# Designing a minibinder for a putative Fis-like DNA-binding protein

The binder covers a largely helical surface on a putative Fis-like DNA-binding protein from a Betaproteobacteria bacterium. Hydrophobic side chains mingle there with polar and charged ones, and a loop adjoins the helices.

Target sequence: MSQNSGRPPRPEDTGIDETIRRSLDQYFKTLDGQQPHALYDMVIQAVERPLLDYVLAHYQGNISHAANALGITRNTLRKKLAQHQRSPAAISQRRASHSA

Starting binder, 66 residues: SNAKSMSQEILDTFEAFPEMLDLADELKKEHRAKGLSKEQVRARLAKYREYESASFVEHVVDVVLN

A model of the two together, with the target as the first chain:
């Protein structure tokens, strides 16, 4: 039985969606029949981390402005930053350091 | 210095996940060959706590050992 070959890459296919697909294919192989764990959270946190880093750096660590731009409450943003072990001051400081 | 775009930062961060899985597959082989303790596996995967939740990294530790 012939198997579908991979389709040729397209610009929109080489981004985040293809990376997620490849990573999940690999994850299910690594599981080797074991039960998956927290897939939704795993995928969301992988995207969420750079999103939060970017927006917080964009607003120089200002939680209120970042939360407004993200469409979430300040308390929710603080919780997410703690989950990712991120500090608003550290993100601003890291960005300034990198630029100098 | 080459400033990264936001899309490239997202892709770079997400790509840590397959690197963690590659290491997990390697650790599964080491565990079959010589046995690894949970502490040894945790130590090898600890750097991925910067990219994944502690709960997910611990899940991968368990996957290596089971």
């Amino acid at each position: 039985m012939s198997q579908n070959s991979g389709r040729p890459p397209r610009p929109e296919d080489t981004g985040i969606d293809e990376t997620i697909r490849r990573s999940l294919d690999q994850y299910f192989k690594t599981l080797d029949g074991q039960q998956p764990h927290a897939l939704y959270d795993m995928v969301i946190q992988a995207v969420e981390r750079p999103l939060l880093d970017y927006v917080l750096a964009h607003y120089q660590g200002n939680i209120s402005h970042a939360a407004n731009a993200l469409g979430i409450t300040r308390n929710t943003l603080r919780k997410k930053l703690a989950q990712h072990q991120r500090s608003p001051a550290a993100i601003s400081q890291r960005r300034a350091s990198h630029s100098a | 210095s080459n400033a990264k775009s936001m899309s490239q930062e997202i892709l770079d961060t997400f790509e840590a996940f397959p690197e963690m899985l590659d290491l997990a597959d390697e650790l599964k082989k080491e565990h079959r060959a010589k046995g690894l303790s949970k502490e040894q596996v945790r130590a090898r995967l600890a750097k991925y706590r910067e990219y994944e939740s502690a709960s997910f990294v611990e899940h991968v530790v368990d996957v290596v050992l089971n």

Every structure and outcome here is computed, and none is measured. Each design mutates the template, the best binder so far, and is compared with it.

## Design 1

Binder H59, in helix 3, touches target Y27 and H37 and hydrogen-bonds to Y27. What does H59Y do?

Prediction: The design is inferior by the score and has no reliable pose. Tyrosine is larger and lacks histidine's ring nitrogens, so it may fit this polar contact poorly.

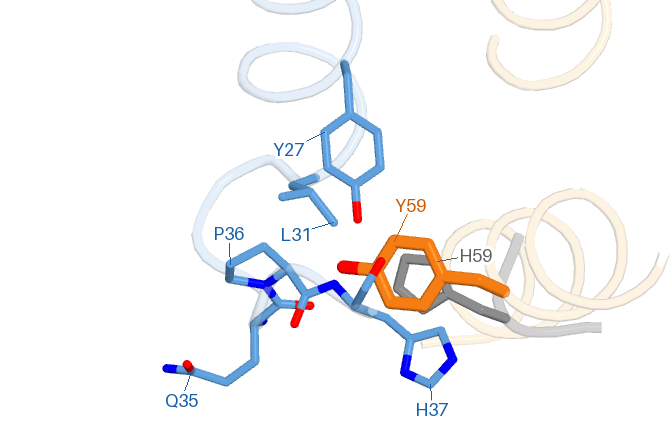
H59Y overlaid on the template's pose near target Y27 and H37, with the old side chain gray, the new one orange and target residues blue. In every panel, a dashed line is a polar contact in that particular model; the text counts only contacts that most of the models share.

## Design 2

What follows from I10L and D25R, both in helix 1?

Prediction: The modelled interaction gets weaker, and the binder's placement becomes uncertain. I10 lies against target I16 and P50, while D25 hydrogen-bonds to target T30. Either leucine's different branching or arginine's length and opposite charge could be responsible.

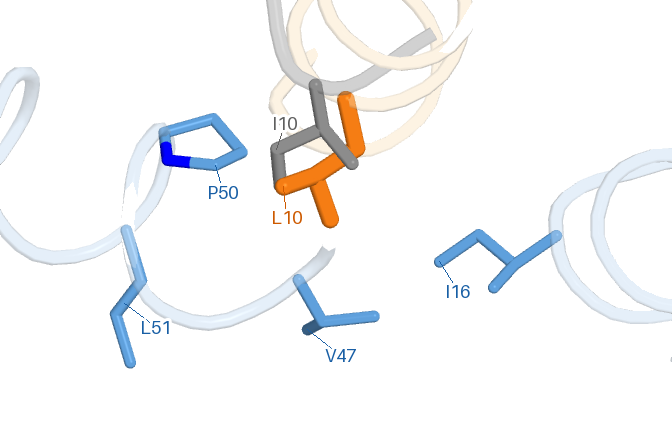
I10L near target I16, V47 and P50.

## Design 3

How does L21F fare in helix 1?

Prediction: The mutation is predicted to be harmless but is not kept. Like leucine, the ring contacts target Q26 and Y27, though it trades T30 for M42. Backbone hydrogen bonds are gained and lost elsewhere, and the changes may cancel.

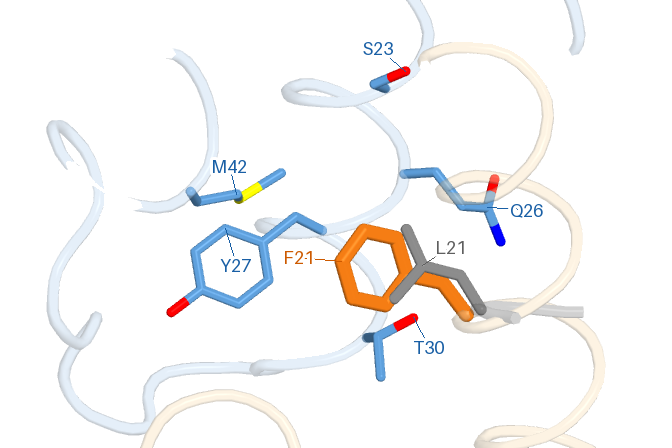
L21F among target Q26, Y27, T30 and M42.

## Design 4

Binder R49, in helix 2, makes no lasting target contact. What is the effect of R49P?

Prediction: The predicted effect is negative, leaving no dependable pose. Contacts do not explain it, but proline lacks a backbone NH and may disrupt the helix.

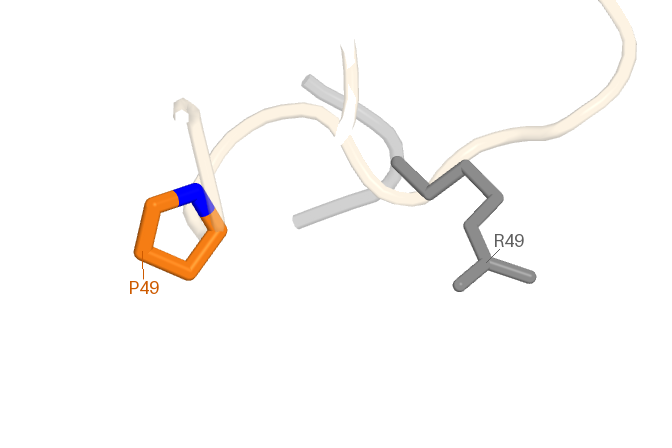
R49P overlaid on the template's pose, with no target residue close enough to draw.

## Design 5

What happens with M6H in helix 1 and Y51L in helix 2?

Prediction: The pair is predicted to be harmful, and docking becomes uncertain. Histidine may suit target Y54 less well than flexible, nonpolar methionine. Binder Y51 bonds to target R49 through its backbone, which leucine retains, so any cost there may be indirect.

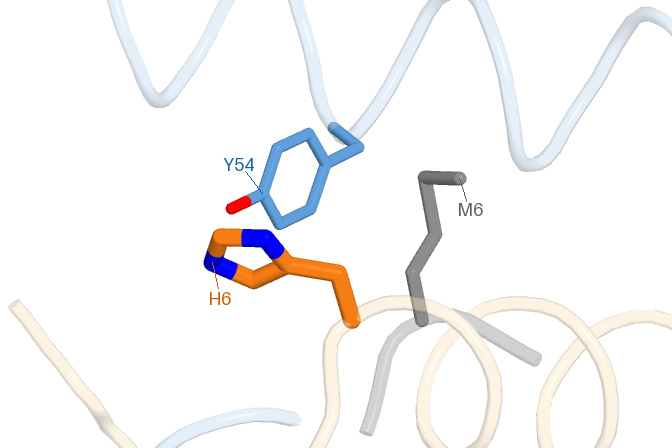
M6H beside target Y54.

## Design 6

How does the binder respond to M6I, S55T and V63Y?

Prediction: By the score it is inferior, with no trustworthy placement. The mutations affect three contacts: M6 with target Y54, the S55 hydrogen bond to target H37, and V63 with target T30, L31 and Q34. Added branching or tyrosine's bulk might interfere, but no cause is isolated.

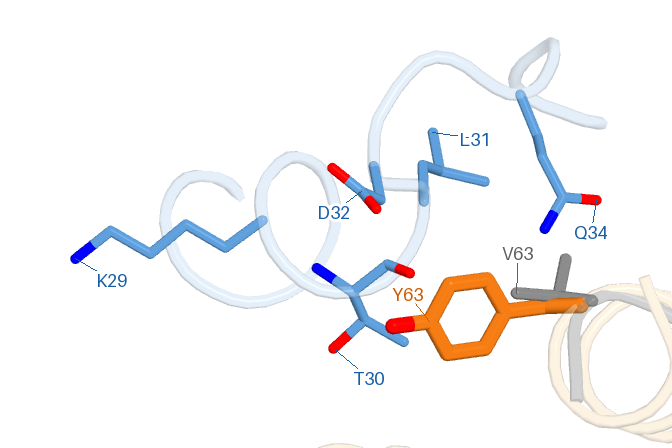
V63Y overlaid on the template's pose near target T30, L31 and Q34.

## Design 7

What comes of combining D25Y and H59L?

Prediction: The modelled interaction weakens, and no pose is convincing. Both original side chains hydrogen-bond to the target, D25 to T30 and H59 to Y27. Leucine's side chain cannot do so, and tyrosine may be too long.

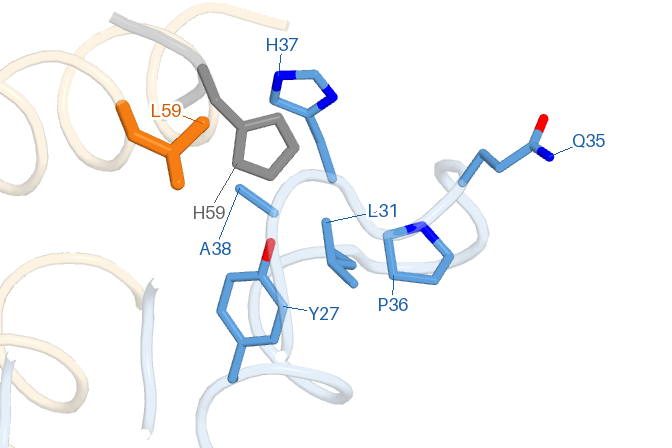
H59L near target Y27 and H37.

## Design 8

How do E15M in helix 1 and F56L in helix 3 fare?

Prediction: Their predicted effect is negative, and the pose is unresolved. E15 has no regular target partner, whereas F56 rests against target Y27 and M42. Losing that ring is a plausible cause, though untested alone.

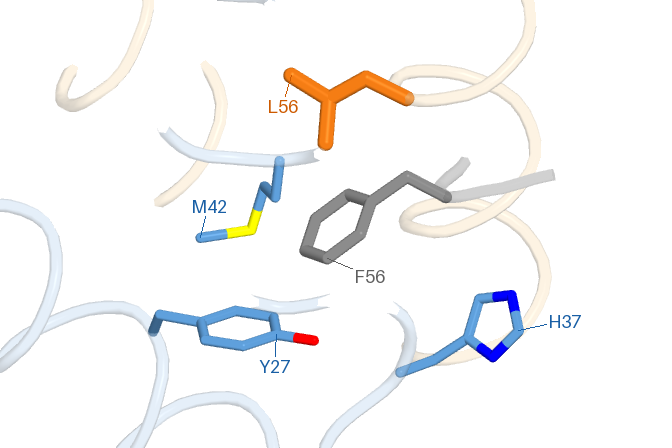
F56L near target Y27, H37 and M42.

## Design 9

What do L23D in helix 1 and S55D in helix 3 do?

Prediction: This design is superior by the score and becomes the template. Binder position 23 still makes no persistent target contact. D55 keeps serine's hydrogen bond to target H37 and adds packing there, while binder T13 gains contact with target R49. A carboxylate is a good partner for histidine, but either mutation could contribute.

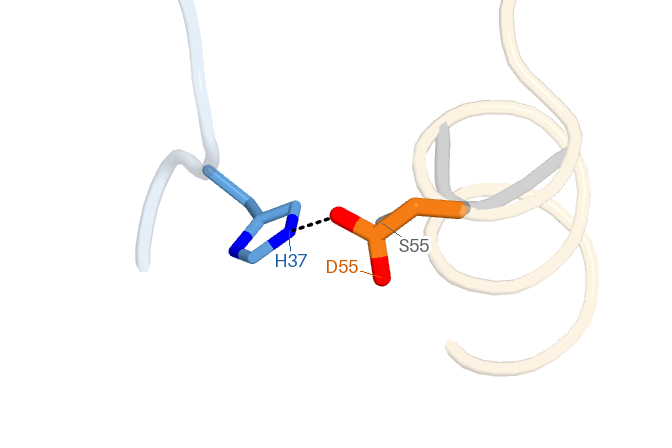
S55D beside target H37.

## Design 10

What is the result of A24N in helix 1 with D62P in helix 3?

Prediction: The modelled interaction gets far weaker, without a credible pose. A24 only grazes target T30, as D62 does target Q34, so lost contacts explain little. Proline may distort helix 3, or asparagine may crowd alanine's space.

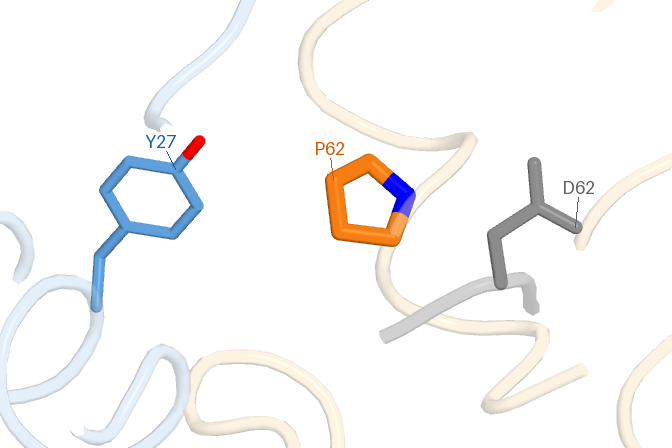
D62P overlaid on the template's pose near target Y27.

## Design 11

How does A24H fare together with V63A?

Prediction: The pair is predicted to be very harmful, and placement is unreliable. Alanine offers less surface than V63 presents to target T30, L31 and Q34. Position 24 may also need to stay small, although neither substitution there is tested alone.

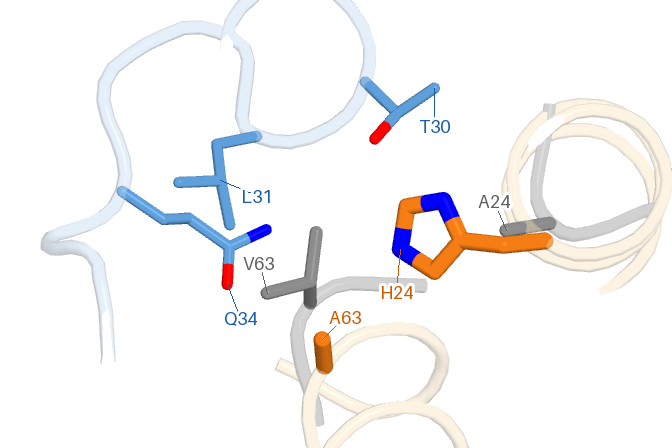
V63A and A24H near target T30, L31 and Q34.

## Design 12

What changes with S7T in helix 1 and V60M in helix 3?

Prediction: The modelled interaction gets stronger, and both mutations join the template. T7 packs against target I16, which serine only brushes, and M60 reaches target Y27, where valine has no steady contact. Both add nonpolar surface, so either may help. Contact with target T30 shifts from binder L21 to D25.

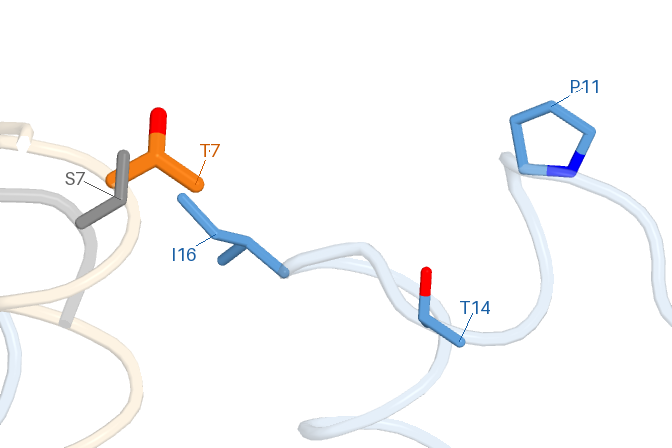
S7T near target P11, T14 and I16.

## Design 13

What does P18E do in helix 1?

Prediction: The mutation is predicted to be helpful and is carried forward. Proline only skims target S23 and Q26. Glutamate lies against both, hydrogen-bonds to S23, makes a backbone hydrogen bond to Q26 and forms a salt bridge with target R22. These gains apparently outweigh some lost packing elsewhere and binder E9's approach to the like-charged target D53.

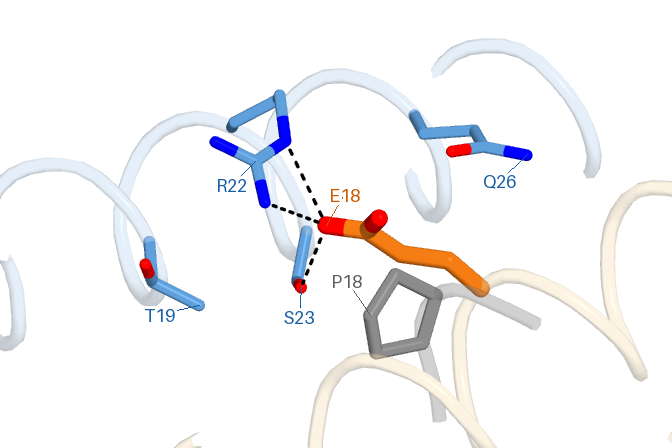
P18E among target R22, S23 and Q26.

## Design 14

What is the effect of I10V with F56Y?

Prediction: The design is about level by the score, so the template stands. V10 preserves isoleucine's current contact with target V47. Y56 keeps target Y27 and M42, adds H37 and A38, and hydrogen-bonds to Y27 and the H37 backbone. Binder M60 loses target Y27, however, and Y51 loses its bond to target R49, perhaps offsetting the gains.

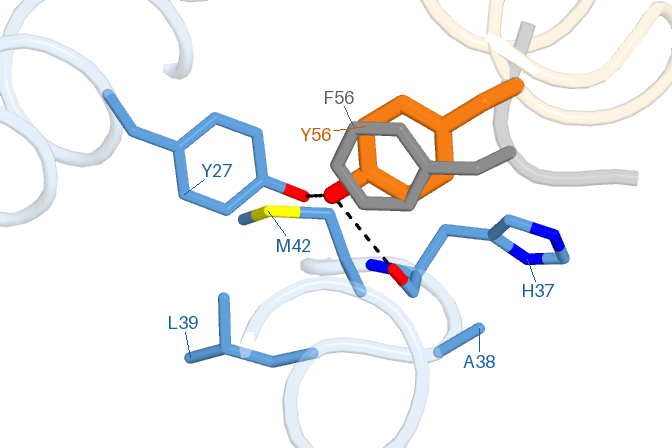
F56Y among target Y27, H37, A38 and M42.

## Design 15

How do L21A and D55T fare together?

Prediction: The predicted effect is negative. A21 still touches target Q26 and Y27 but exchanges packing against T30 for a backbone hydrogen bond. T55 loses the bond to target H37, and binder E18 loses its bonds to target S23 and Q26. New packing elsewhere apparently fails to compensate.

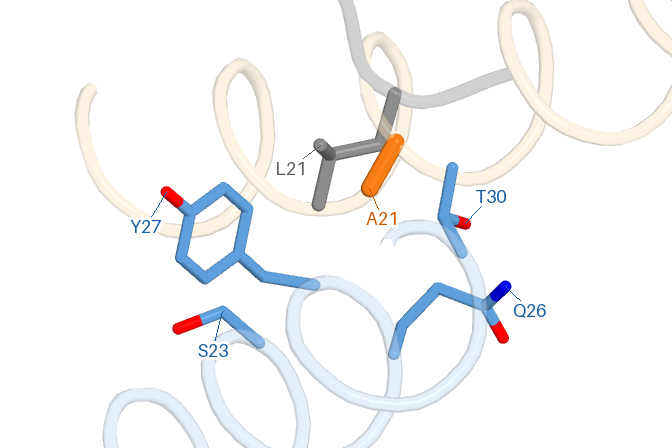
L21A near target Q26, Y27 and T30.

## Design 16

What happens with I10K and D55N?

Prediction: The design is far inferior by the score, with no settled pose. Lysine brings charge where I10 meets hydrophobic target V47, and asparagine removes the charge beside target H37. Burying lysine could be costly, but the two effects are not separated.

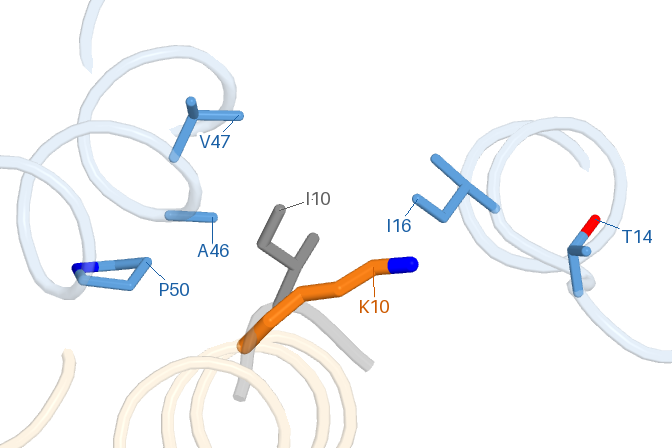
I10K overlaid on the template's pose near target I16, V47 and P50.

## Design 17

What results from D25N in helix 1 with the loop mutations A3S and E52L?

Prediction: The modelled interaction strengthens, and all three are kept. S3, like alanine, has no stable target contact, and N25 preserves aspartate's hydrogen bond and packing with target T30. L52 settles against target M42, which glutamate hardly reaches. That hydrophobic match may explain the gain, though it is not isolated. Binder E18 and D55 each lose some packing.

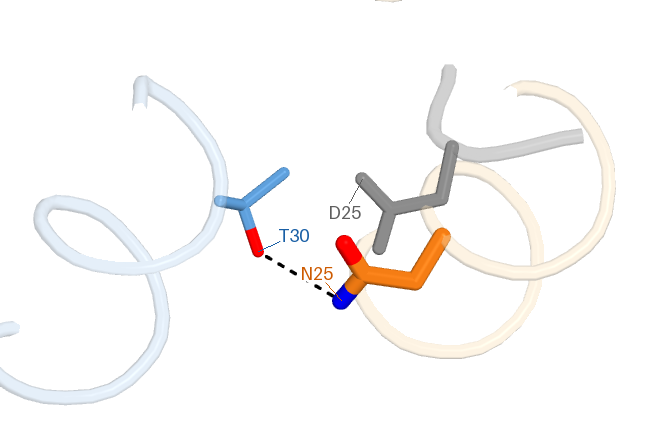
D25N beside target T30.

## What the predictions favor

Design 17 is the best overall, far superior to the start by the score and with a confidently modelled interface. It carries A3S, S7T, P18E, L23D, D25N, E52L, S55D and V60M.

Final binder: SNSKSMTQEILDTFEAFEEMLDDANELKKEHRAKGLSKEQVRARLAKYREYLSADFVEHMVDVVLN

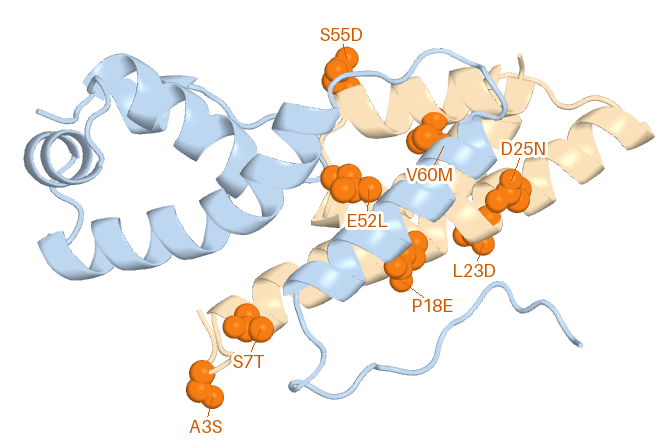
The final complex, with the target pale blue, the binder pale orange and side chains that differ from the start as orange spheres.

The predictions favor broad nonpolar coverage. Binder M6 meets target P50 and Y54, while T7, I10, L11 and F14 cover the patch around target I16, I20 and V47. Binder F17, L21, L52, F56 and M60 cover target Y27 and M42, and V63 meets target L31. Phenylalanine at 21 appears tolerated, as does valine at 10 paired with tyrosine at 56.

Around that core, the predictions favor glutamate at binder position 18 facing target R22 and R7, aspartate or asparagine at 25 for target T30, aspartate at 55 for target H37, and histidine at 59 for target Y27. They disfavor tyrosine at 59 and proline at 49. Less certainly, since these mutations come in combinations, they advise against proline at 62, lysine at 10, larger residues at 24, and smaller ones at 21, 56 and 63.